# A minibinder against a Flavobacteriales cytochrome c domain-containing protein

The target was a cytochrome c domain-containing protein from Flavobacteriales, possibly represented by a single domain. Its site combined helices, strands and a loop, with aromatic side chains lying among charged ones.

Target sequence: MRNKYKYTIIIVLFICSFKSFAQDYRKDSLQIKAYTEIKFTAGKPVDIKLKKVFCDYCSKKQLKLLGEDAVRRTENEKHDPKNKLEDGVKKLAVYIRIAKTDFASINEDK

Starting minibinder, 88 residues: SKKFIIKIGGTTITIFLVEDDGEYYIFIYIYPKESELDKYFKILYLLYLAAKKKGIDADFDEEDDNNATLVIKKGDITINISVHNKDQ

Every effect reported here rests on a computed assessment of a predicted interface, so neither structures nor outcomes were measured. Each round was compared with the current lead, initially the starting design.

## Strand contacts and the helix facing target Phe18

In round 1, D61N left predicted affinity essentially unchanged. Asp61, on the binder's fourth strand, had packed against target Tyr95 and hydrogen-bonded to its backbone. Asn61 kept the bond and leaned on target Arg73 instead, suggesting that a neutral amide could stand in for the acid.

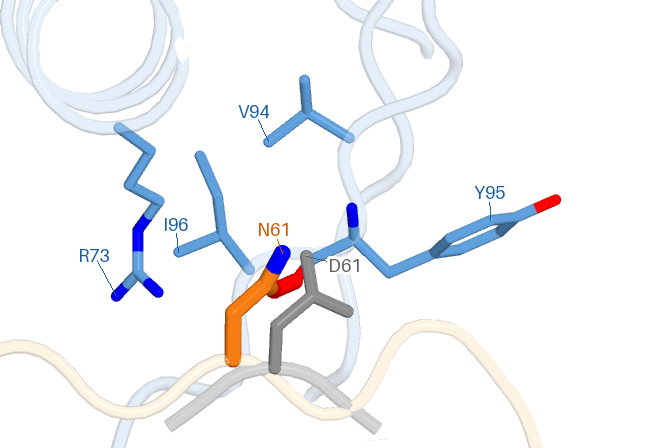
D61N near target Arg73 and Tyr95, with the old side chain in gray, the new one in orange and target residues in blue. Dashes in these pictures mark polar contacts in a single prediction; a bond that most other predictions lack is treated as absent in the text.

Computed binding was likewise unaltered by D20V in round 2. Asp20, on the binder's second strand, had both touched and hydrogen-bonded to target His79. Valine retained only the packing, so the bond appeared dispensable.

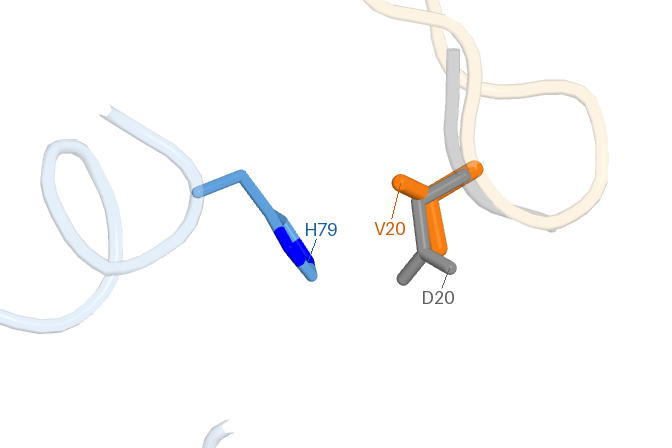
D20V beside target His79.

Round 3 placed L46F in the same predicted affinity class as the current lead. Leucine and phenylalanine both reached target Phe18 from the binder's helix. Neither the aromatic ring nor new contacts from binder Asp76 and Ile77 to target Lys4 brought a net benefit.

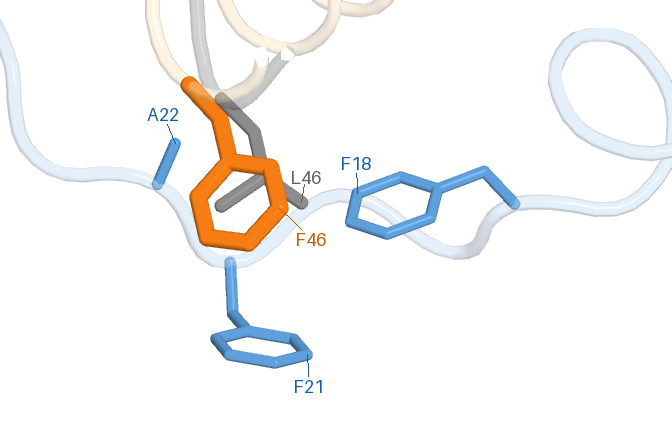
L46F with target Phe18, Phe21 and Ala22.

The D20V/D61N combination of round 4 was probably neutral for modelled binding. Binder Val20 rested on target His79, while Asn61 preserved the packing and backbone hydrogen bond at target Tyr95. Removing both negative charges seemed to matter no more than removing either.

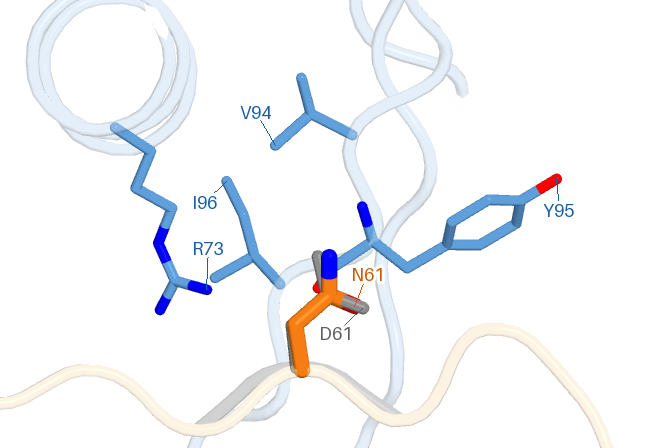
The D61N mutation of the pair, near target Arg73 and Tyr95.

## Contacts along the target's N-terminal stretch, loop and strand

The Y24L/K42H variant of round 5 was expected to bind about as well as the current lead. Tyr24, on the binder's third strand, had lain against target Lys4, whereas leucine found no lasting partner. In the binder's helix, histidine took over lysine's contact with target Ala22.

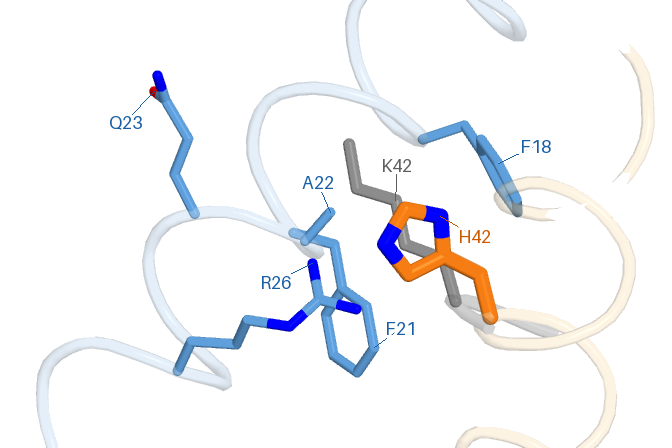
The K42H mutation of Y24L/K42H, near target Phe18, Phe21, Ala22 and Arg26.

In round 6, I15V kept predicted affinity where it was. Shortening this side chain on the binder's second strand removed its steady contact with target Thr8, which apparently contributed little.

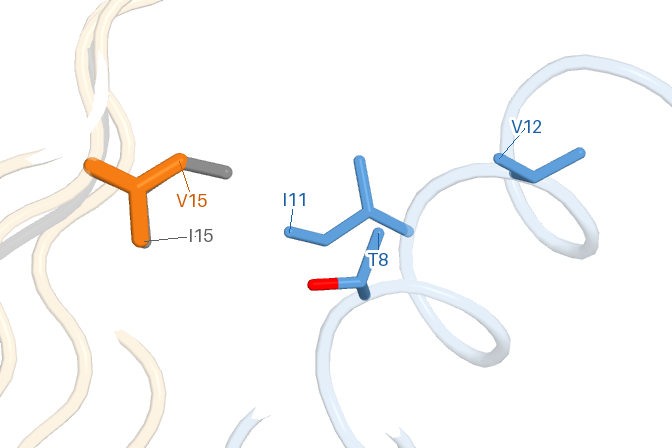
I15V with target Thr8, Ile11 and Val12.

Weaker binding was computed for Y29Q/K42H in round 7. Tyr29, on the binder's third strand, had hydrogen-bonded to target Asp80 and packed against Asp80 and Lys82, while binder Lys42 had touched target Ala22. The variant could not be placed reliably, leaving its contacts unknown. Because K42H had been tolerated alongside Y24L, loss of the tyrosine's ring and hydroxyl was the likelier cause, although Y29Q was never tested alone.

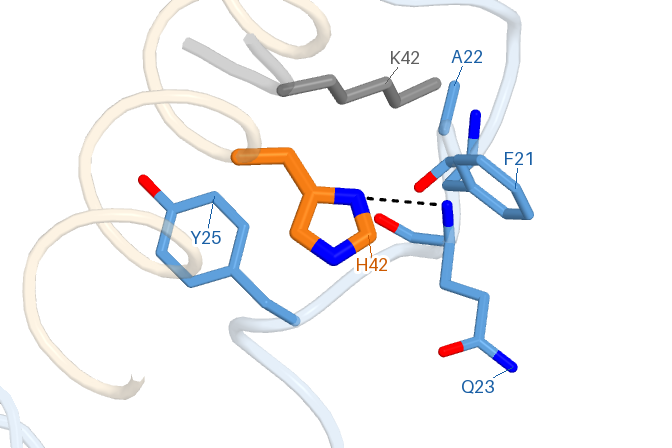
The K42H mutation of Y29Q/K42H, near target Phe21, Ala22 and Tyr25.

With D61T in round 8, the predicted affinity class was unaltered. Threonine maintained both the packing on target Tyr95 and the bond to its backbone, and binder Thr78 gained contact with target Asn76. Position 61 thus seemed to accept several small polar side chains.

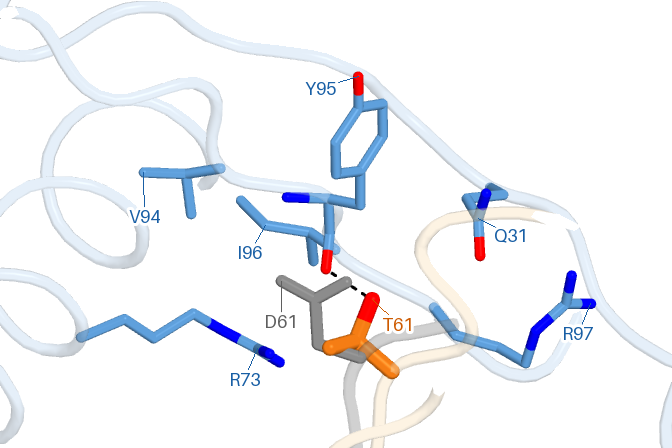
D61T among target Gln31, Arg73, Tyr95 and Arg97.

Round 9, I43V, was also modelled as a probably neutral mutation. Valine still reached target Phe18 from the binder's helix, so the hydrophobic contact survived the loss of a carbon.

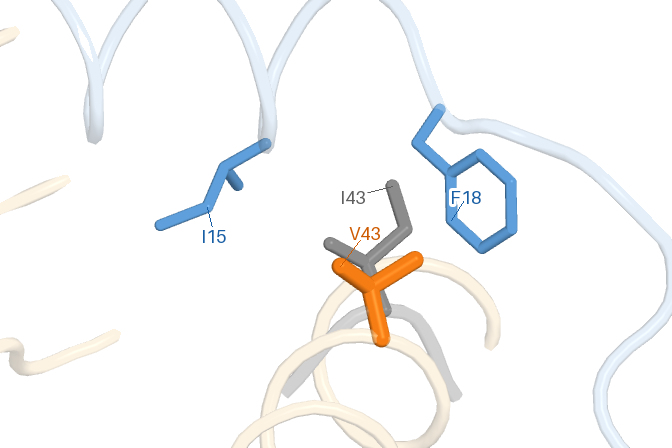
I43V beside target Ile15 and Phe18.

The K39Y variant of round 10 was expected to hold the target about as tightly as the current lead. Lys39, in the binder's helix, had lacked a consistent partner. Tyrosine packed against target Lys19 and hydrogen-bonded to the backbone of Phe18 and Lys19, while binder Tyr29 lost touch with target Lys82. The new bonds may only have replaced bonds to water.

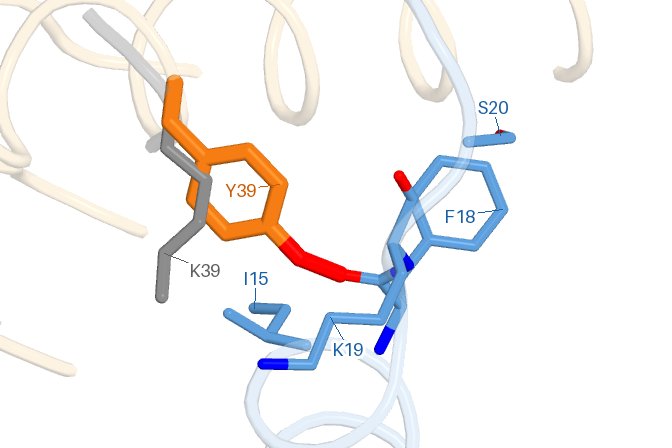
K39Y near target Ile15, Phe18, Lys19 and Ser20.

In round 11, Y24D had no clear effect on predicted affinity. Aspartate stayed against target Lys4 and added a salt bridge to it. Binder Ile26, Ile28 and Thr78 also gained contacts with target Lys4, Ile11 and Asn76, respectively. Since tyrosine, leucine and aspartate had all been tolerated, position 24 probably bore little of the load.

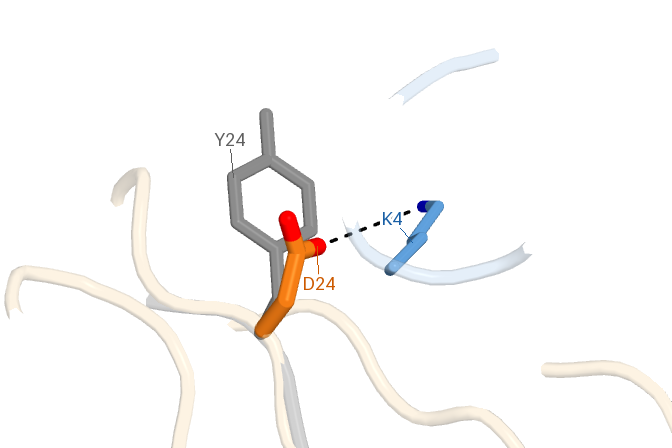
Y24D beside target Lys4.

The calculation for F16V in round 12 gave unaltered binding. On the binder's second strand, valine met target Pro81 as phenylalanine had, implying that this contact needed no aromatic ring.

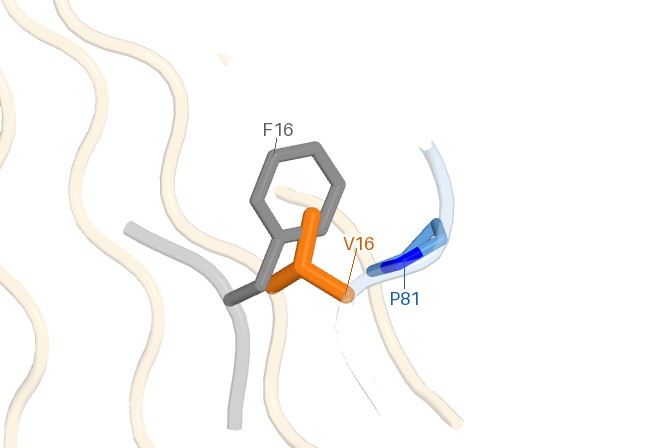
F16V beside target Pro81.

Round 13 left I43W in the current lead's predicted affinity class. Tryptophan exchanged isoleucine's contact with target Phe18 for contacts with Phe14 and Ile15. Neither a smaller nor a larger hydrophobic residue had made a difference here, and the starting design remained the current lead.

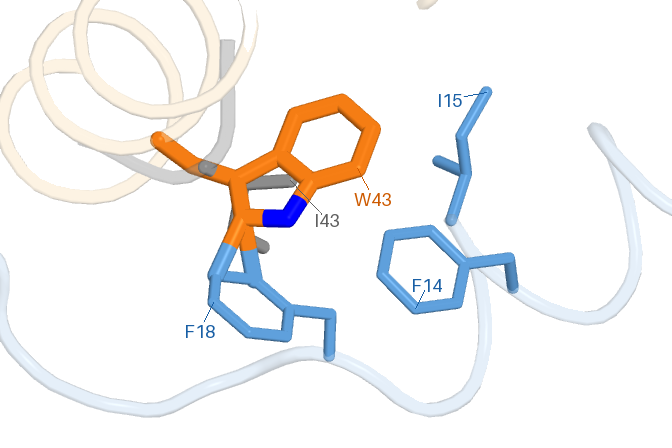
I43W with target Phe14, Ile15 and Phe18.

## The surface around target Phe21, Tyr25 and Tyr95

In round 14, E62M was predicted to make a far better binder. Glu62, in the loop after the binder's fourth strand, had formed salt bridges with target Arg26 and Arg97, and had both packed against and hydrogen-bonded to Tyr25. Methionine gave up those polar side-chain interactions and lay against target Phe21, Ala22 and Tyr25, keeping the bond from its own backbone to target Gln31.

The pose also shifted. Binder Asp38 and Phe41 came against target Phe21, with Asp38 bonding to its backbone, and binder Asp61 moved its hydrogen bond from the backbone of target Tyr95 to that of Arg97. A flexible, nonpolar side chain plausibly suited this aromatic patch better than a carboxylate, which is costly to withdraw from water even when it finds opposite charges. E62M was carried forward.

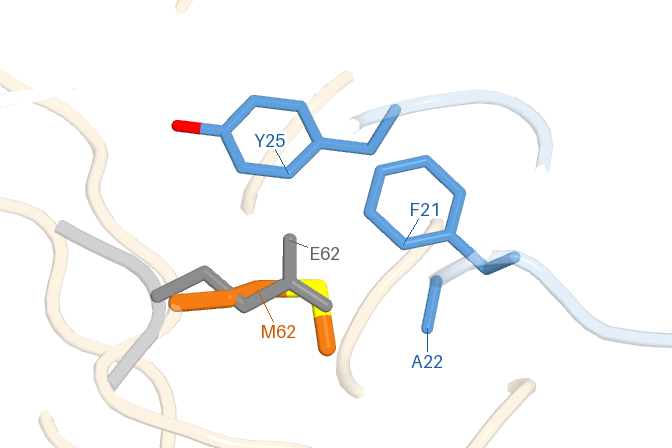
E62M with target Phe21, Ala22 and Tyr25, the old binder superimposed on the new pose.

The D61N/E63P variant of round 15 was expected to bind more tightly than the current lead. Binder Asn61 bonded to the backbone of target Tyr95 in place of Arg97. In the binder's loop, Pro63 retained glutamate's packing on Tyr95 and gained a backbone hydrogen bond to target Gln31. Binder Asp38 left target Phe21, and binder Asp59 no longer lay close to the like charge of target Asp69.

Proline may have stiffened the loop, and the relief of repulsion may have helped. D61N had been neutral alone, but only before the pose shifted, so neither mutation could be given sole credit. Both were carried forward.

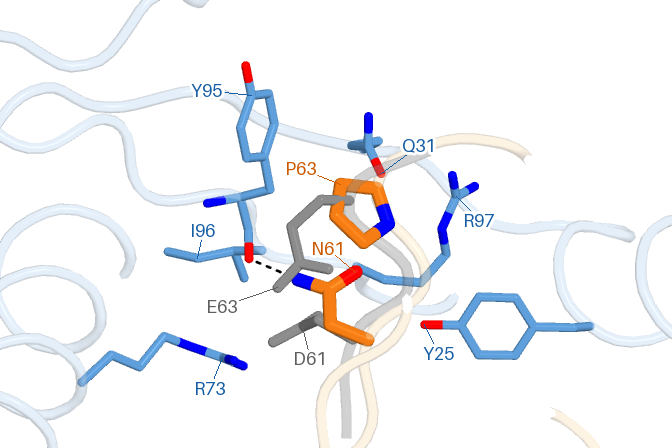
D61N/E63P among target Tyr25, Gln31, Arg73, Tyr95 and Arg97.

In round 16, F41V lowered predicted affinity. Valine still touched target Phe21 from the binder's helix, but binder Phe60 lost its contact with that ring, and a new contact between binder Lys42 and target Phe18 did not compensate. The larger Phe41 probably helped to hold an aromatic cluster together, and it was retained.

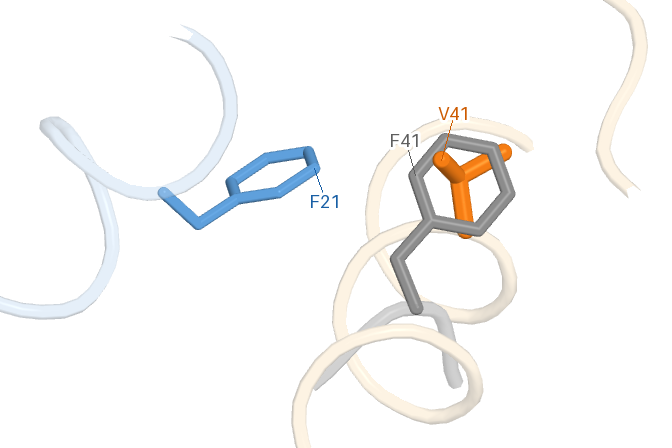
F41V beside target Phe21.

## What the site favored

The best design overall was the round 15 variant, carrying D61N/E62M/E63P, and it was predicted to bind far better than the start.

Final sequence: SKKFIIKIGGTTITIFLVEDDGEYYIFIYIYPKESELDKYFKILYLLYLAAKKKGIDADFNMPDDNNATLVIKKGDITINISVHNKDQ

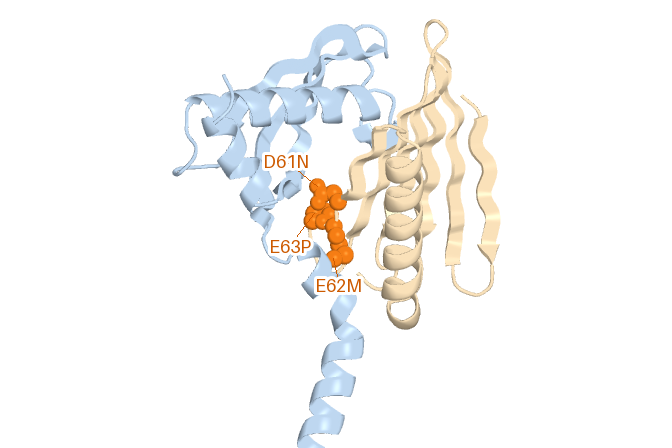
The final complex, with the target in pale blue, the binder in pale orange and side chains that differ from the start as orange spheres.

The predictions chiefly favored nonpolar cover for target Phe21, Ala22 and Tyr25, supplied by binder Met62 together with the rings of Phe41, Tyr45 and Phe60. Beside this patch, they favored a small polar residue at binder position 61 paired with proline at 63, engaging target Tyr95 and Gln31.

Binder Phe27 and Tyr29 met the target loop around Asp80, and binder Asp59 formed salt bridges with target Arg72 and Arg73. Of these binder residues, only Tyr29 was varied, and it seemed worth keeping. Added contacts along the target's stretch from Lys4 to Lys19 brought no predicted gain by themselves. The choices to avoid were glutamate at binder position 62, despite its salt bridges, a small side chain such as valine at 41 and, less certainly, glutamine at 29.